# Tuning a minibinder against a molybdopterin synthase sulfur carrier subunit

The starting design is a helical, 94-residue minibinder that rests its first and third helices on the molybdopterin synthase sulfur carrier subunit from Acidobacteriota.

Target: MKREICIRVMFFASTADVVGKRTIEVLVPEGSKSKELFDKLIAEFPELSDKKLLFAVNQEYANGNEVLRDGDEVAIFTPVSGG

Starting design: HKKVLSERQLDKLAIRIMILIDDIAFENSDEEVVEEKVIKKVDKIVSKLTKKSLRIDFKKLIPLLEGLAEDDKKNRKLFKVAIKIAKKYLKKAQ

Predicted starting complex, target first:
Amino acid sequence: MKREICIRVMFFASTADVVGKRTIEVLVPEGSKSKELFDKLIAEFPELSDKKLLFAVNQEYANGNEVLRDGDEVAIFTPVSGG
Amino acid sequence: HKKVLSERQLDKLAIRIMILIDDIAFENSDEEVVEEKVIKKVDKIVSKLTKKSLRIDFKKLIPLLEGLAEDDKKNRKLFKVAIKIAKKYLKKAQ
Repeated sequence: MKREICIRVMFFASTADVVGKRTIEVLVPEGSKSKELFDKLIAEFPELSDKKLLFAVNQEYANGNEVLRDGDEVAIFTPVSGG
Repeated sequence: HKKVLSERQLDKLAIRIMILIDDIAFENSDEEVVEEKVIKKVDKIVSKLTKKSLRIDFKKLIPLLEGLAEDDKKNRKLFKVAIKIAKKYLKKAQ
């Protein structure tokens, strides 16, 4: 059985409204990249795909290549002007 | 000898402030309590960075906070509190 890690995902502004949750915990395989988490969240909450999204891992803007560690915090929010 | 936070570090600070605002708003319902807590938390962050000889470029921080606030109608008032404090610090640095 692959070892899983726990990621705290936080939704801000309109992303929280769309998801209907402020914070969730998500299990992903050890060694997962942030893009894999993002893709999993879109699959679970398809309404997120209607928005341009930014995300941050441990308070740093993320590009999808970050290797996740157990207990990492991921913030999801919308950009103001498409940036 | 003081060093100014890089643009990457300033982005991290803005996101950190967004997170603390949301936590405070979630944990409290009293408007005066939430505003006071935002003030205290921001002041604590500034004090901690100052003790590490790190300077915050508040002129650059303010538009980052304004950008985060635009889509967050629920917490816009608390962002305005954080922005007001940042403007106060900016004036002190002049």

On helix 1, binder Ile15, Met18 and Ile19 cover a largely hydrophobic strand surface that includes target Met10, Phe12, Ala56 and Phe77. Binder Asp22 and Asp23 form salt bridges with target Arg22. On helix 3, binder Leu68 meets target Phe77, while binder Asp71 hydrogen-bonds to target Ser14 and Thr78.

Nothing here comes from binding measurements; every structure and effect is a prediction. Each mutant is compared with the parent, the best design so far. Substitutions are always in the binder, and target residues are labelled as such.

## 1. Positions 8, 19, 22 and 26

This mutant has tyrosine in place of Arg8, methionine for Ile19, glutamate for Asp22 and tryptophan for Phe26. Arg8 has no steady contact, Ile19 and Asp22 meet target Phe12, and Asp22 and Phe26 engage target Arg22.

Predicted binding is greatly reduced, and no reliable pose emerges. Reshaping three contact residues together may spoil helix 1's fit.

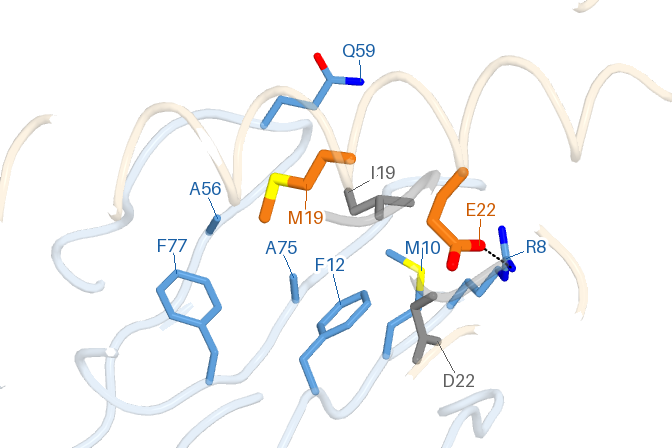
Methionine 19 and glutamate 22 near target Met10, Phe12 and Phe77, with old side chains gray, new ones orange and target residues blue. In every panel, a dashed line is a polar contact in that particular model; the text follows the consensus of the predictions, so the two can differ.

## 2. Positions 3, 18, 42 and 55

Isoleucine replaces Lys3, leucine replaces both Met18 and Val42, and lysine replaces Arg55. Only Met18 has steady contacts, with target Phe12 and Phe77.

Predicted binding is reduced and the docking becomes uncertain. Branched leucine may fit these rings less well than flexible methionine, though the other substitutions could contribute.

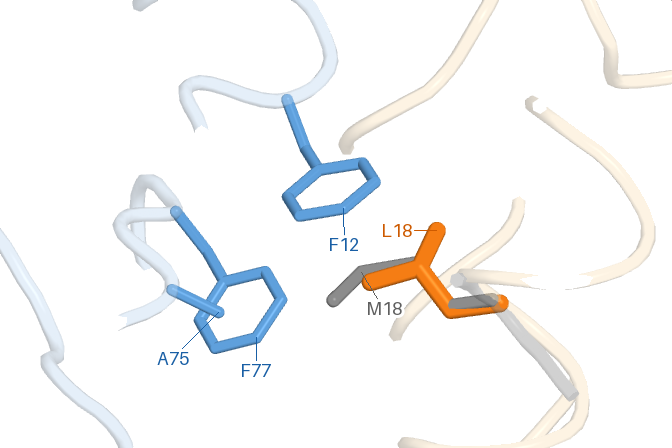
Leucine in place of Met18, with target Phe12 and Phe77.

## 3. Positions 1, 4, 67 and 74

Aspartate stands in for His1 and Val4, serine for Gly67 and glutamate for Lys74. The only contact among them is Gly67 grazing target Val80.

The result is reduced predicted binding, without a dependable pose. The contacts explain little; crowding at 67 or added negative charge might matter.

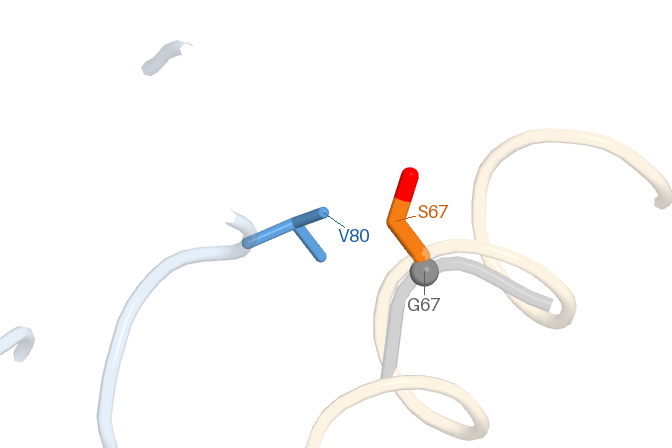
Serine in place of Gly67, with target Val80.

## 4. Position 16

Proline goes in place of Arg16, which lies against target Gln59.

Predicted binding is sharply reduced, leaving no trustworthy complex. Proline lacks the amide hydrogen needed for helical hydrogen bonding, so it probably distorts helix 1.

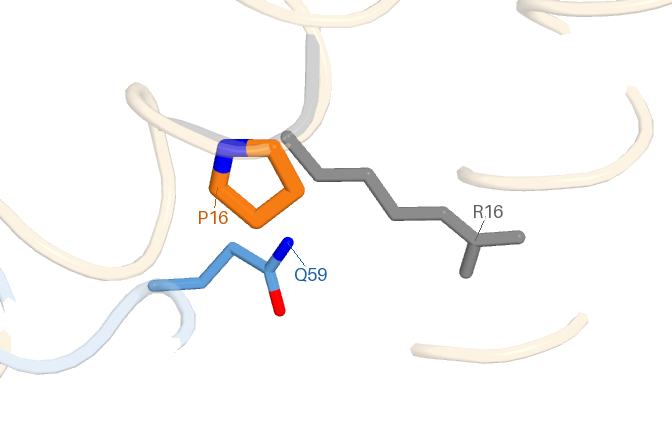
Proline in place of Arg16, with target Gln59.

## 5. Positions 11, 22, 70 and 71

Tyrosine replaces Asp11, threonine Asp22, aspartate Glu70 and leucine Asp71. The old residues respectively contact target Tyr61, pair with target Arg22, brush target Val80 and hydrogen-bond to target Ser14 and Thr78.

Predicted binding is greatly reduced, and the binder cannot be placed reliably. Threonine cannot keep the salt bridge, nor leucine the hydrogen bonds; either loss could matter.

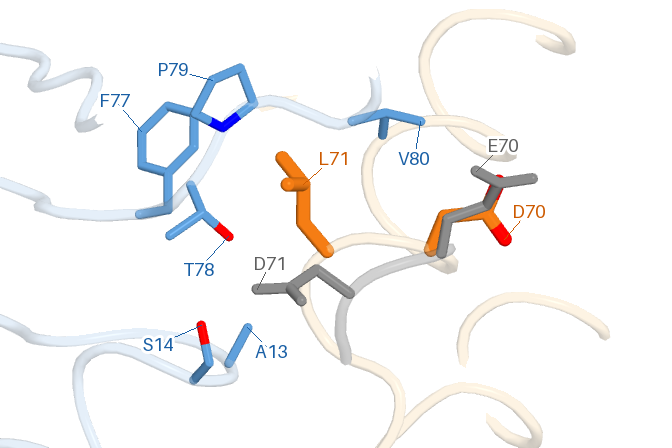
Leucine 71 and aspartate 70, overlaid on the parent's pose near target Ser14, Thr78 and Val80.

## 6. Position 16

Here lysine takes the place of Arg16, next to target Gln59.

Predicted binding is essentially unchanged. Lysine only skims that glutamine, suggesting that arginine's closer contact contributes little.

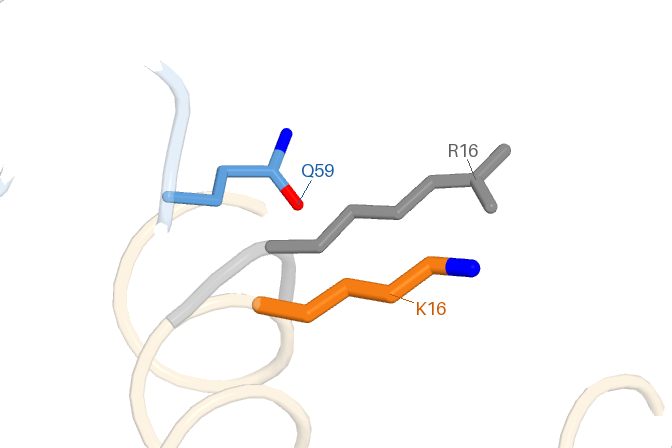
Lysine in place of Arg16, with target Gln59.

## 7. Position 70

This mutant carries phenylalanine in place of Glu70, which makes only glancing contact with target Val80.

Predicted binding is improved, and the mutant becomes the parent. The ring settles against the valine, plausibly burying more nonpolar surface.

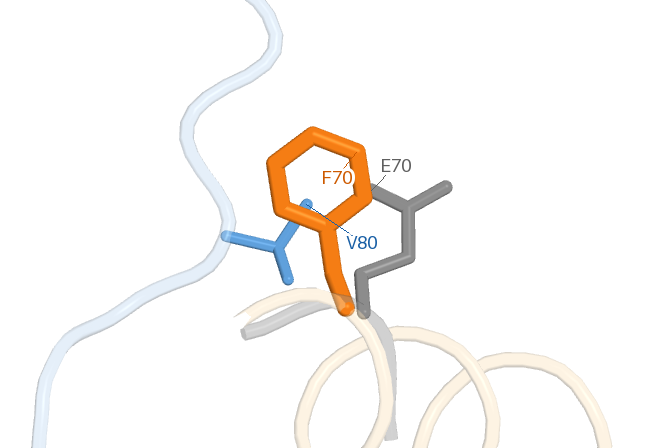
Phenylalanine in place of Glu70, with target Val80.

## 8. Positions 8, 18, 71 and 72

Tyrosine replaces Arg8, isoleucine both Met18 and Asp71, and leucine Asp72. In this parent, Arg8 pairs with target Glu60, Met18 meets target Phe12 and Phe77, both aspartates touch target Ala13, and Asp71 keeps its hydrogen bonds.

Predicted binding is much reduced, with no convincing pose. The new side chains cannot reproduce the salt bridge or hydrogen bonds, a likely cost.

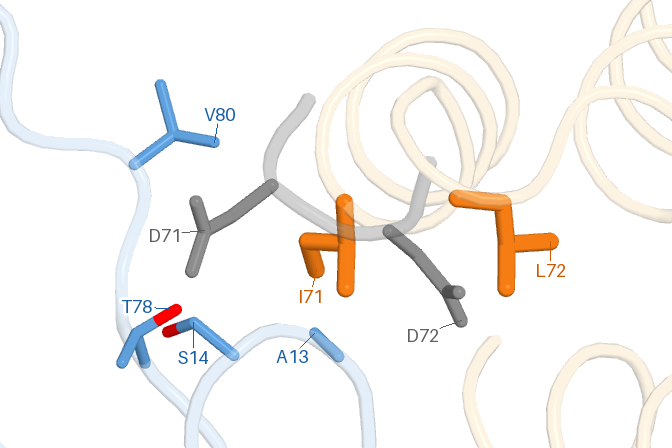
Isoleucine 71 and leucine 72, overlaid on the parent's pose near target Ala13, Ser14 and Thr78.

## 9. Positions 16 and 57

Lysine in place of Arg16 is paired with phenylalanine in place of Asp57. Arg16 now just brushes target Gln59, and Asp57 has no steady partner.

The pair improves predicted binding and is kept. Neither position gains a contact, but binder Leu64 now meets target Phe77 and binder Leu68 shifts to target Phe12, while Asp71 loses its bond to target Thr78. Since lysine alone was neutral, Phe57 may be acting indirectly, by adjusting helix 3.

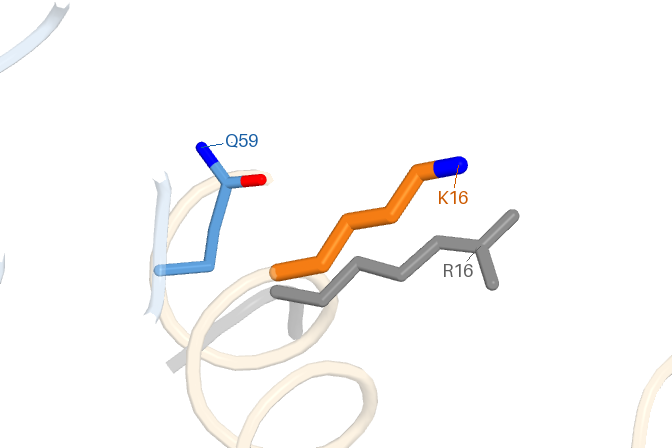
Lysine in place of Arg16, beside target Gln59.

## 10. Position 74

Arginine replaces Lys74, a loop residue with no lasting target contact.

Predicted binding stays about the same, so the parent stands. Arginine approaches target Asp17, apparently too loosely to help.

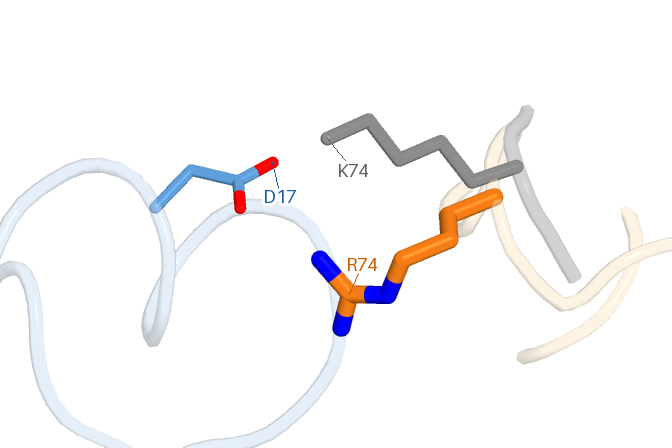
Arginine in place of Lys74, with target Asp17.

## 11. Positions 18, 19, 68 and 71

Glutamine replaces Met18, leucine Ile19, methionine Leu68 and glutamate Asp71. The first three old residues all contact target Phe12, while Asp71 hydrogen-bonds to target Ser14.

Predicted binding is heavily reduced and the pose is unresolved. Polar glutamine may suit the aromatic patch poorly, and glutamate may overreach the serine, but neither is tested alone.

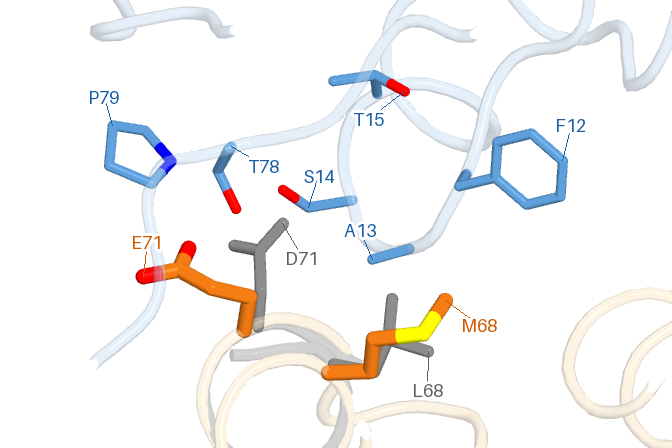
Glutamate 71 and methionine 68 near target Phe12, Ala13 and Ser14.

## 12. Positions 51, 56, 58 and 70

Arginine replaces Lys51, valine Ile56, leucine Phe58 and glutamate Phe70. Only Phe70 reaches the target, now grazing target Gly82.

Predicted binding is improved, and all four are carried forward. The restored Glu70 hydrogen-bonds to the side chain and backbone of target Ser81, which it did not do originally. The other helix 3 substitutions may help position it, so glutamate cannot take sole credit.

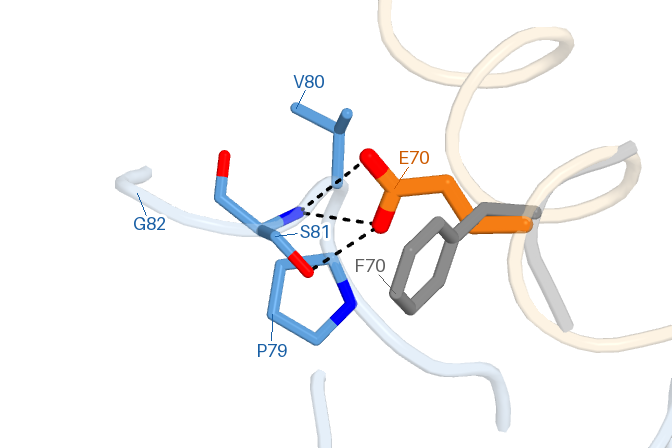
Glutamate in place of Phe70, with target Val80, Ser81 and Gly82.

## 13. Positions 11, 15, 16 and 66

Glycine replaces Asp11, valine Ile15, leucine Lys16 and aspartate Glu66. Asp11 and Ile15 share target Tyr61, and Ile15 also meets target Ala56 and Gln59. Lys16 and Glu66 make only marginal contacts.

Predicted binding is strongly reduced, and no clear docking remains. Smaller side chains at 11 and 15 probably leave gaps, and glycine may weaken the helix.

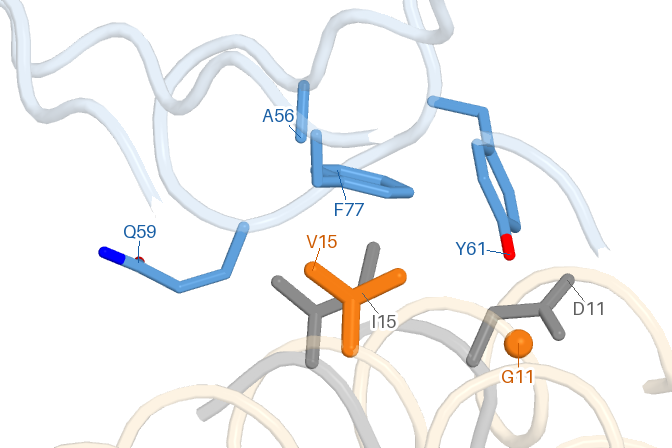
Valine 15 and glycine 11 near target Ala56, Gln59 and Tyr61.

## 14. Position 16

Arginine returns in place of Lys16, which lightly touches target Gln59.

Predicted binding is virtually unchanged, and lysine stays. Arginine's contact is equally faint, supporting Phe57 as the source of mutant 9's gain.

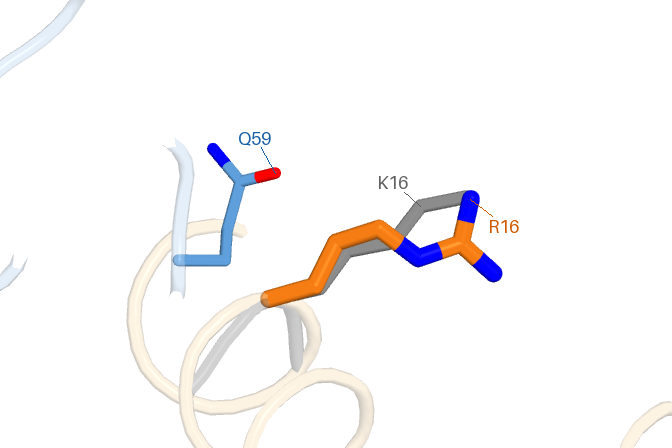
Arginine in place of Lys16, with target Gln59.

## 15. Positions 26 and 64

Serine replaces Phe26, which lies against target Arg22, and phenylalanine replaces Leu64, which contacts target Phe77.

Predicted binding is greatly reduced. Phe64 keeps its partner and adds target Val80, but Ser26 hardly reaches the arginine, and binder Leu68 leaves target Phe12. Losing the ring at 26 or adding bulk at 64 could be responsible.

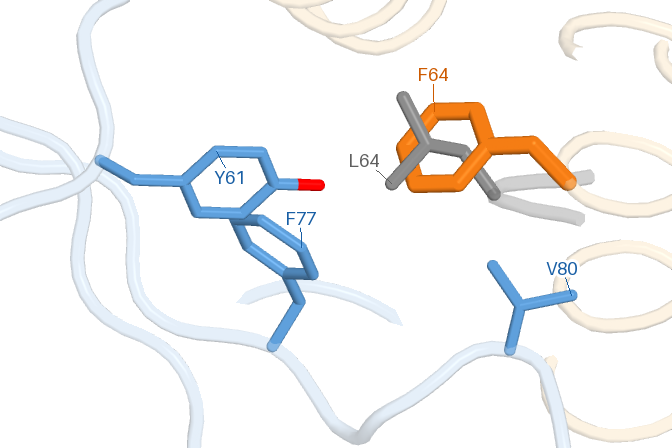
Phenylalanine in place of Leu64, with target Tyr61, Phe77 and Val80.

## 16. Position 64

Methionine alone goes in place of Leu64, against target Phe77.

The substitution reduces predicted binding. Methionine loses Phe77 and merely skims target Tyr61 and Val80. Binder Pro63 gains contact with that valine, while Leu68 again leaves target Phe12. Leucine's compact shape seems to fit best among those tried.

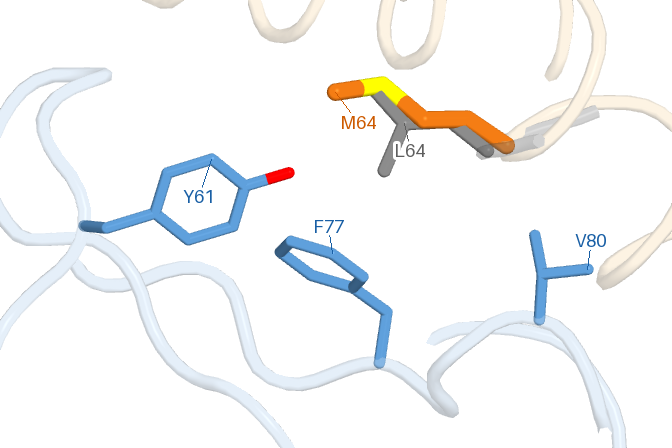
Methionine in place of Leu64, with target Tyr61, Phe77 and Val80.

## 17. Positions 63, 66, 83 and 92

Lysine replaces Pro63, glutamine Glu66, valine Ile83 and alanine Lys92. The first two old residues brush target Val80; the others, on helix 4, have no steady contact.

Predicted binding is improved, and all four are kept. Lys63 rests on the valine while Gln66 still only grazes it. Lysine's long aliphatic stem or removal of a helical proline may help, though neither effect is isolated. Leu68 leaves target Phe12 here too, so that contact appears dispensable.

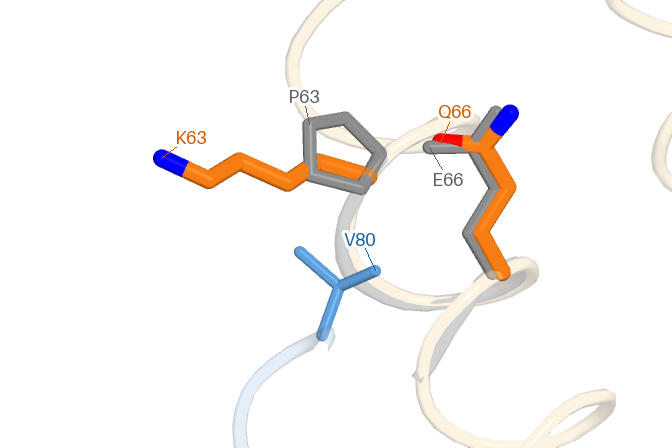
Lysine 63 and glutamine 66, with target Val80.

## The resulting design

Mutant 17 is the best overall, with a confidently modelled interface and greatly improved predicted binding over the start. It carries Lys16, Arg51, Val56, Phe57, Leu58, Lys63, Gln66, Val83 and Ala92.

Final design: HKKVLSERQLDKLAIKIMILIDDIAFENSDEEVVEEKVIKKVDKIVSKLTRKSLRVFLKKLIKLLQGLAEDDKKNRKLFKVAVKIAKKYLKAAQ

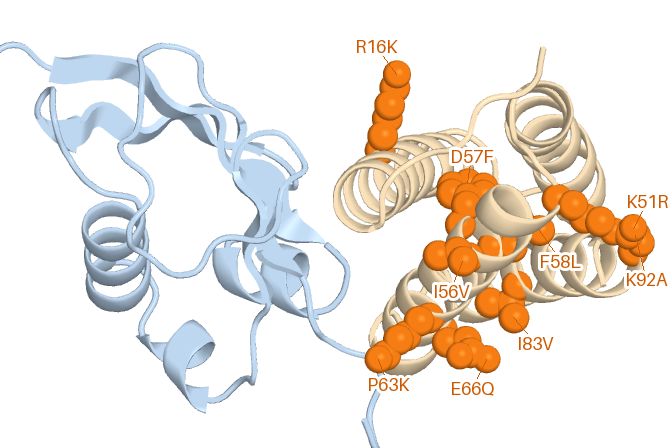
The whole final complex, with the target pale blue, the binder pale orange and side chains that differ from the start as orange spheres.

## What this target wants

The predictions favor a hydrophobic center: binder Ile15, Met18, Ile19 and Leu64 covering target Met10, Phe12, Ala56, Tyr61 and Phe77. Around it, they favor binder Asp22, Asp23 and Phe26 at target Arg22, binder Arg8 opposite target Glu60, and binder Asp71 bonding to target Ser14 and Thr78. Most of these preferences rest on combined substitutions or retained contacts, so they are tentative individually.

Gains cluster on helix 3, where the predictions favor nonpolar contact with target Val80 and, when suitably placed, a glutamate at 70 reaching target Ser81. Binder positions 16 and 74 accept either lysine or arginine. The predictions argue against proline at 16, methionine at 64, and combinations that shrink helix 1's contact residues or replace Asp22 or Asp71.